# Side-chain replacements in a minibinder against a GNAT family N-acetyltransferase

The target, a GNAT family N-acetyltransferase from Alphaproteobacteria: MTSALTFRLPTPDDAELLLTWRRLPEIAEQSFSEVPDDIDRQRAWIDRSNARTDYVHRIIQVDGIDVGYGSVTITQVDWKIGTIGVYMGDRRGRTGIGALNFAPMLNHCFHTLGLRKLVNQVFSSNDRVLKGQTMLGYRHVGVLREHAVKNGEVKDVHLFEMLAADWAAVRHRFGIFYDMDGRMVGDV

The starting binder, 65 residues long: MSDLEFLIEAVVFMFNVDEEFPEEELKELIRAAIPEIPELNDKGEPMTDFDKAIFIYEYLKKLKQ

Modelled complex:
Amino acid sequence: MTSALTFRLPTPDDAELLLTWRRLPEIAEQSFSEVPDDIDRQRAWIDRSNARTDYVHRIIQVDGIDVGYGSVTITQVDWKIGTIGVYMGDRRGRTGIGALNFAPMLNHCFHTLGLRKLVNQVFSSNDRVLKGQTMLGYRHVGVLREHAVKNGEVKDVHLFEMLAADWAAVRHRFGIFYDMDGRMVGDV
Amino acid sequence: MSDLEFLIEAVVFMFNVDEEFPEEELKELIRAAIPEIPELNDKGEPMTDFDKAIFIYEYLKKLKQ
């Protein structure tokens, strides 16, 4: 394989990298959370996150180069519902096999973690993410009008959902059948 | 979603990452590029739908240069 999409666990040594990415204006503006410019807090957050059983996160790699960060939060454990967050700090992660980072993540959600459903929120200002959602198999549920306040600005929030069957119906189009640990999952 | 609809959306998504592009003009260019798609990918296997999208994206980027 001349190009490889892989995932690795963050360690506290990654705190500076992740903090740098989260504070890039194009990433920060579309994020639902705020991250203080505090390296020691970031290190502690990585340690706490690695200990959680309801949160899975990875640094996304293309040919061994760290290009982005992805996470799955199980927002309702008893109902097996989760949400996905991704940000790409390096342009090399946006083309080629790196553009397919969502496929191992969705395989991980529905097969490795056994989730039934994903629910994602996207700011109306995030046109790139909004346009890509239906291609992946998400259904647009609707718009929460004037839902969020970010940097003094009121923002609409779009809701998207995906059932395990929705992903199963489209994943063959992407040709990736491994999860974030590189294990082949689900029937082809 | 039809194969053509998927291909168009995937290529449009990739261009939106790098630059703004009039969407209807881009769709016409995508349709015109379809005959250039190889039958096999670099592994000698039939191209997946996304392999086709990557090919078109890179093909059109070269023409813009």

The site is largely helical. Target residues A99, L100, M135 and F174 offer nonpolar surface, flanked by R94, R128 and R173 and a loop containing T95 and G96. The binder approaches mainly through helices 1 and 3.

All structures and binding outcomes here come from computation, not measurement. Each mutant is compared with the baseline, the best design so far.

## E to D at position 9, Y to P at position 57

Binder E9 grazes target M135, while Y57, in helix 3, rests on target T95. The mutant ranks lower, with no reliable pose. Proline may disturb the helix, though the two replacements cannot be separated.

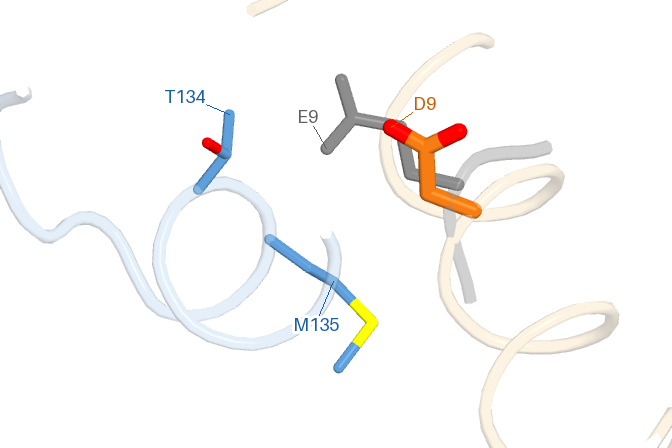
E to D at position 9 near target T134 and M135, with the old side chain gray, the new one orange and target residues blue. Each close-up shows one of several predicted models, with close polar atoms joined by dashes; the text follows the consensus of the predictions, so the two can differ.

## F to V at position 6, M to F at position 14, P to D at position 22

In helix 1, binder F6 lies against target M135, R173 and F174; M14 and P22 make no lasting contact. This combination comes out behind in the prediction, and its placement is uncertain. Valine may be too small to cover the same patch.

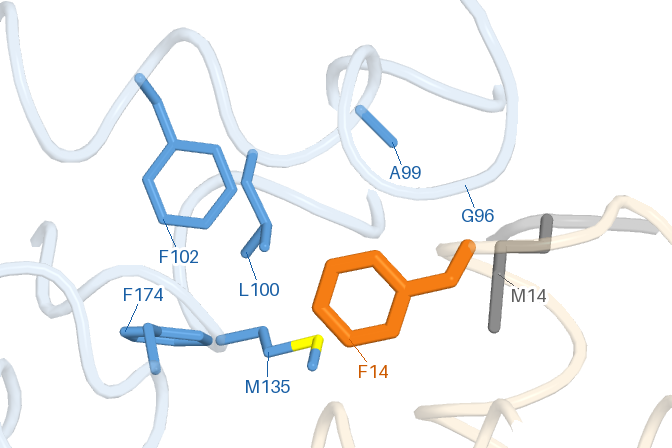
M to F at position 14, with target G96, A99, L100, F102, M135 and F174.

## F to M at position 6, T to Y at position 48, F to I at position 50

Alongside the F6 contacts, binder T48 brushes target residues 173 to 175. Binder F50 meets target A99, L100 and F174 and hydrogen-bonds to R173, backbone to backbone. The replacements are predicted to destabilize the complex. No dependable pose emerges, perhaps because two aromatic anchors disappear together.

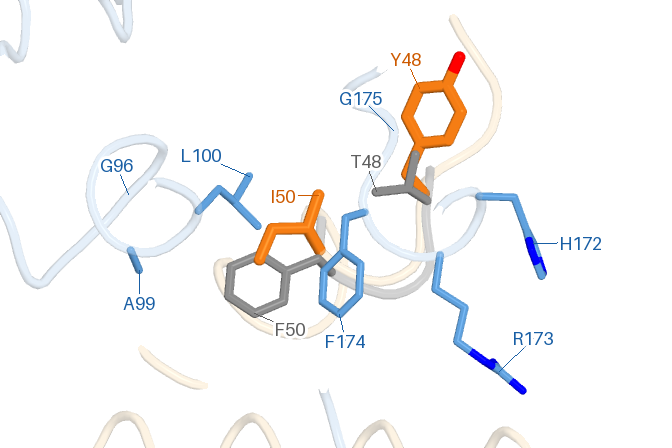
F to I at position 50 and T to Y at position 48, overlaid on the earlier pose near target L100, R173 and F174.

## D to N at position 49, F to L at position 50

Binder D49 holds target R173 through a salt bridge, packing and a backbone hydrogen bond, next to F50 on its nonpolar patch. The ranking is essentially unchanged, and the baseline stays. The pose shifts: N49 has no stable partner, L50 reaches target I176, and binder M14 meets target G96. Gains may offset losses.

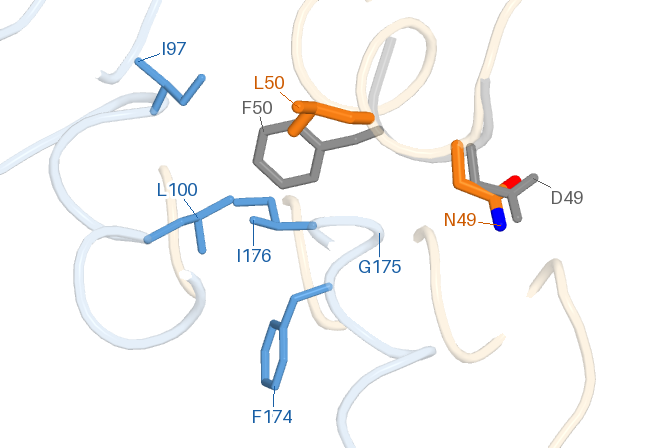
F to L at position 50 and D to N at position 49, with the old binder overlaid on the new pose near target F174, G175 and I176.

## F to E at position 6, K to L at position 43

Binder F6 covers target M135, R173 and F174, whereas K43 sits in a loop without steady contact. The mutant ranks far lower and cannot be placed confidently. Burying a carboxylate against mostly nonpolar surface is a plausible cause.

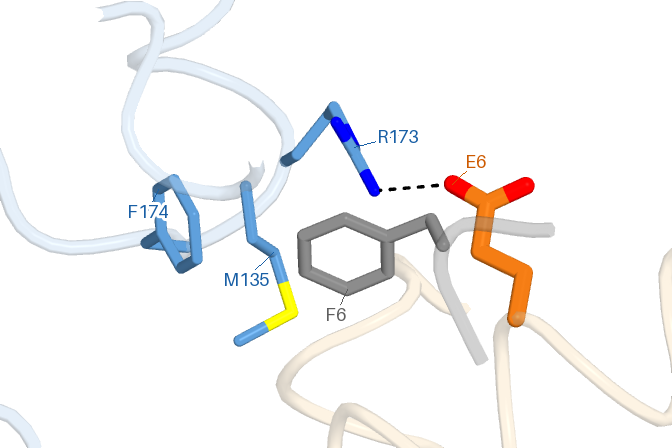
F to E at position 6, with target M135, R173 and F174.

## F to L at position 13, P to D at position 35, A to L at position 53

Binder F13 lies on target R128, G132 and M135; P35 and A53 have no regular target partners. This mutant comes out far ahead in the prediction and becomes the baseline.

L13 keeps only M135, L53 grazes target R173, and D35 makes no lasting contact. Binder M14 gains packing and a backbone hydrogen bond with target G96, while V17 leaves target R94 and R128. The smaller L13 may let helix 1 settle differently, but no replacement can be credited alone.

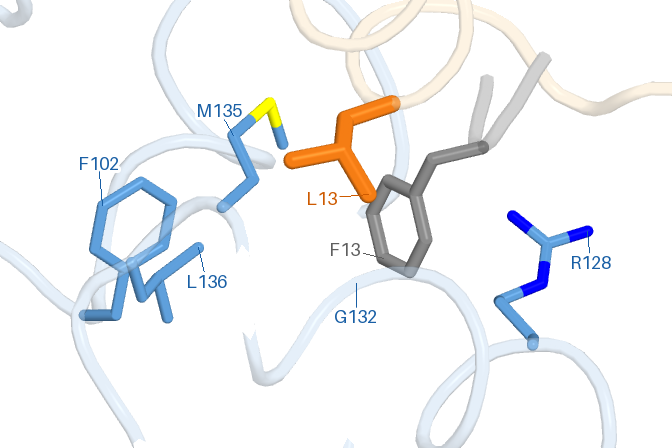
F to L at position 13, with target F102, R128, G132, M135 and L136.

## D to N at position 49, F to L at position 50, on the new baseline

Binder D49 still forms a salt bridge with target R173, while F50 now contacts target F174 and G175. This time the pair is predicted to stabilize the complex, and both replacements are carried forward.

N49 hydrogen-bonds to the backbone of target H172 and packs against R173; L50 meets target G175 and I176. Binder M1 and S2 gain backbone hydrogen bonds to R173, and F6 reaches target V170. Unlike aspartate, asparagine can donate a side-chain hydrogen bond, which may help. Since this pair was neutral earlier, its value apparently depends on the surrounding sequence.

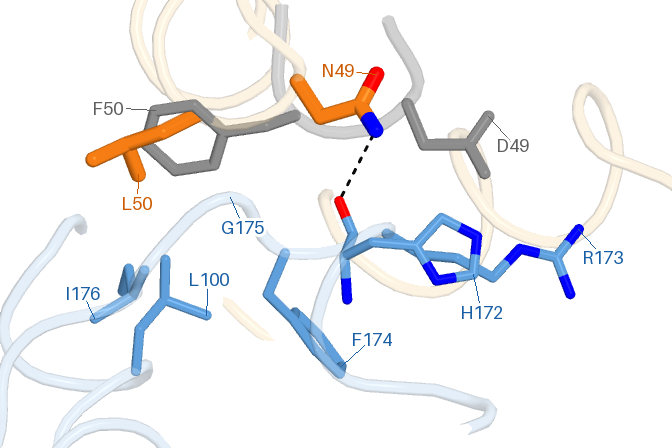
F to L at position 50 and D to N at position 49, with target H172, R173, G175 and I176.

## M to A at position 1, A to L at position 10, Y to F at position 57

Binder M1 makes a backbone hydrogen bond to target R173, and A10 skims target M135 and F174. Y57 packs against target T95 and G96, hydrogen-bonding to T95. The mutant ranks much lower.

A1 retains the backbone bond and L10 presses against M135 and F174, but F57 keeps only G96. Losing the tyrosine hydroxyl, or crowding position 10, could explain the decline.

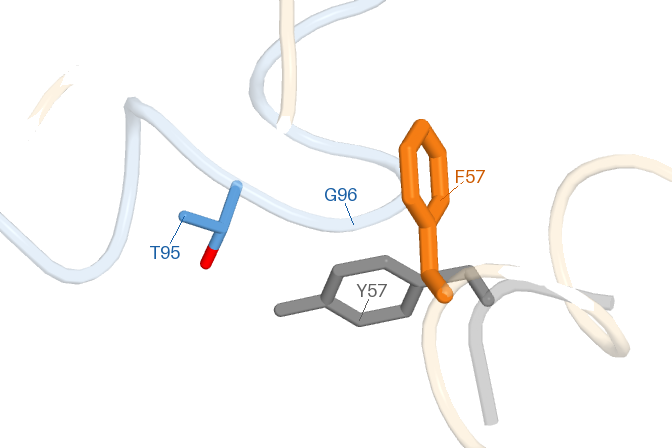
Y to F at position 57, with target T95 and G96.

## A to P at position 10, E to Q at position 23

Binder A10 lightly contacts target M135 and F174; E23, in helix 2, has no steady partner. The prediction puts this mutant behind. P10 meets F174 and Q23 stays free, but binder residues 1 to 3 lose their bonds to target R173. Proline, lacking a backbone NH, probably distorts helix 1.

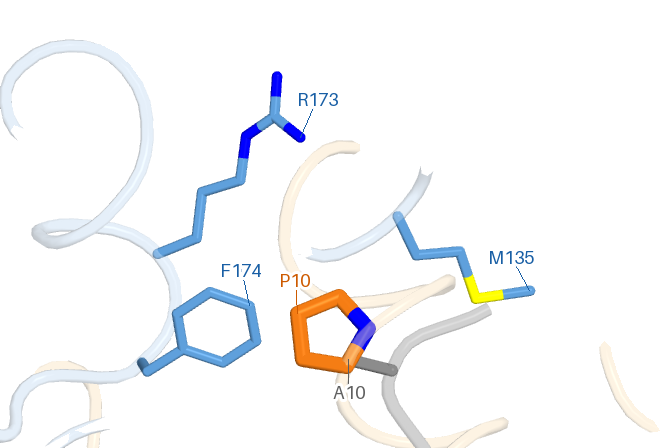
A to P at position 10, with target M135, R173 and F174.

## M to Y at position 1, Y to F at position 57

Binder M1 and Y57 hydrogen-bond to target R173 and T95, respectively. Together, the replacements are predicted to destabilize the complex greatly. Y1 keeps its backbone bond and adds target M135, yet F57 again loses T95. Two poor outcomes sharing F57 implicate the hydroxyl, although both also alter position 1.

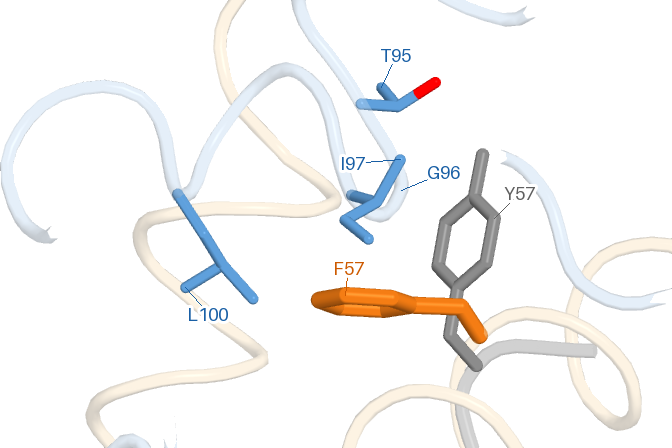
Y to F at position 57, with target T95, G96, I97 and L100.

## F to D at position 6, I to F at position 54

Binder F6 now spans target M135, V170, R173 and F174, and I54 touches target I97. The mutant falls far behind in the prediction. F54 retains I97. D6 forms a salt bridge with R173 but abandons the nonpolar partners, and binder residues 1 to 3 release R173. The new charge pair seems a poor substitute for aromatic packing.

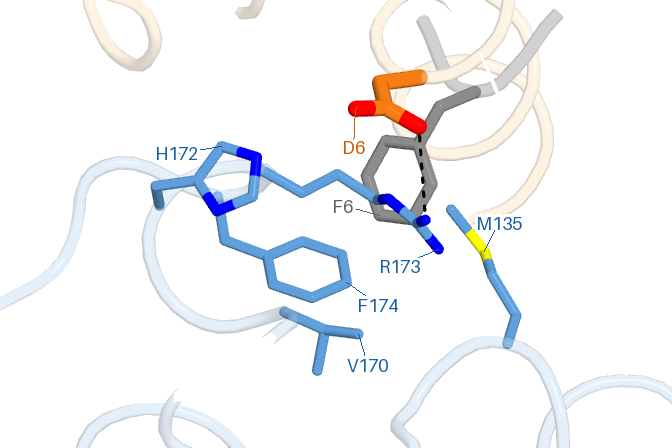
F to D at position 6, with target M135, V170, H172, R173 and F174.

## A to F at position 10, N to G at position 16

Binder A10 makes only glancing contacts, while N16 leans on target R94 and hydrogen-bonds to its backbone. This pair ranks far lower. F10 reaches target L100, F102, M135 and F174, but the pose shifts and G16 loses R94. The ring may wedge helix 1 out of place, so more contact need not mean a better fit.

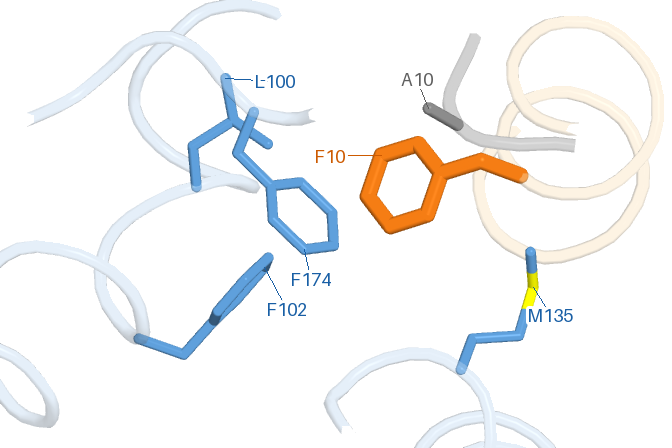
A to F at position 10, with target L100, F102, M135 and F174.

## E to D at position 23, N to S at position 49, L to G at position 53

Binder E23 has no steady contact, N49 engages target H172 and R173, and L53 now rests on target F174. Substantial destabilization of the complex is predicted. S49 only grazes its partners, and neither D23 nor G53 holds the target. Serine may be too short for the hydrogen bond, while glycine removes packing and may loosen helix 3.

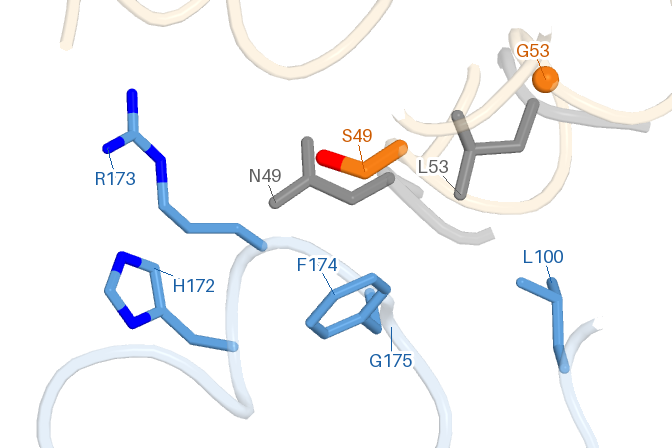
N to S at position 49 and L to G at position 53, with target H172, R173 and F174.

## M to E at position 1, D to L at position 3

Both binder residues engage target R173, M1 through a backbone hydrogen bond and D3 through a salt bridge. The mutant comes out well behind in the prediction. E1 merely brushes R173, L3 has no stable contact, and binder S2 loses its bond too. Moving the negative charge apparently fails to preserve this network.

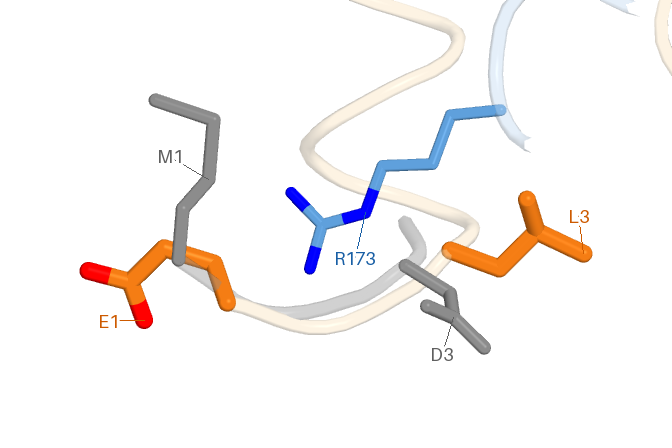
M to E at position 1 and D to L at position 3, with target R173.

## A to L at position 10, Y to L at position 57

Binder A10 sits lightly against target M135 and F174, and Y57 contacts target T95 and G96. The mutant ranks much lower. L10 packs more fully, but L57 loses T95, and binder F6 and L13 lose target V170 and F102, respectively. Crowding and the missing hydroxyl again remain inseparable explanations.

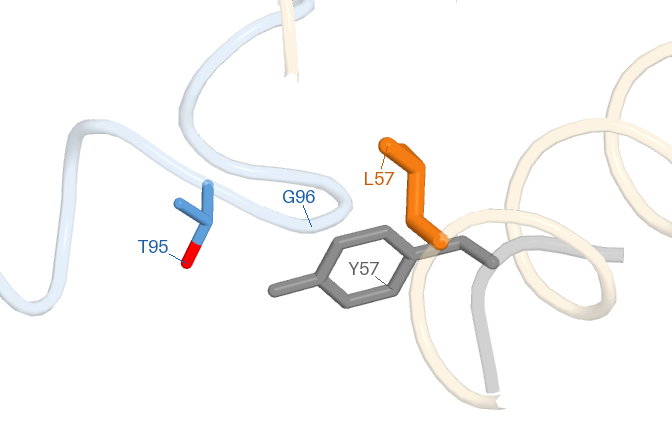
Y to L at position 57, with target T95 and G96.

## The resulting design

The best design overall: MSDLEFLIEAVVLMFNVDEEFPEEELKELIRAAIDEIPELNDKGEPMTNLDKLIFIYEYLKKLKQ

It carries F to L at positions 13 and 50, P to D at position 35, D to N at position 49 and A to L at position 53. It ranks far higher than the start, with a confidently predicted interface.

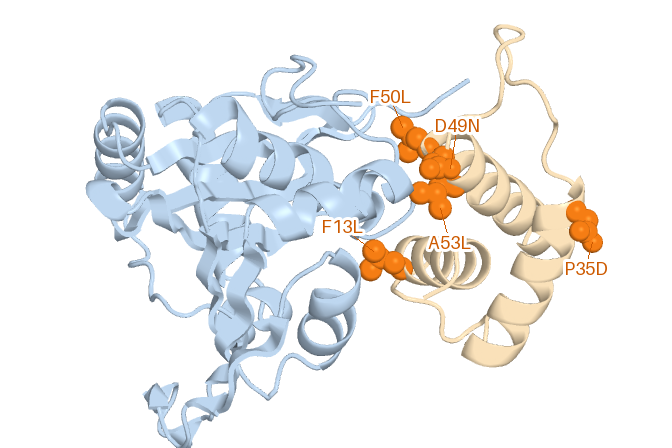
The final complex, with the target pale blue, the binder pale orange and side chains differing from the start as orange spheres.

## What this target wants from a binder

The predictions favor nonpolar packing framed by specific polar bonds, though every preference is inferred from combined replacements. Binder F6 supplies an aromatic ring against target M135, V170, R173 and F174. Aliphatic L13, M14, L50, L53 and I54 cover target F102, L100, I176, F174 and I97, respectively.

Around target R173, the predictions favor an acidic side chain at binder position 3, backbone bonds from positions 1 and 2, and an amide at 49 reaching target H172. Across the site, binder N16 and Y57 provide hydrogen bonds to target R94 and T95, and M14 pairs with the G96 backbone.

They disfavor charged or nonaromatic residues at binder position 6, bulk at 10, proline or glycine at the helical contact positions tried, and loss of the hydroxyl at 57.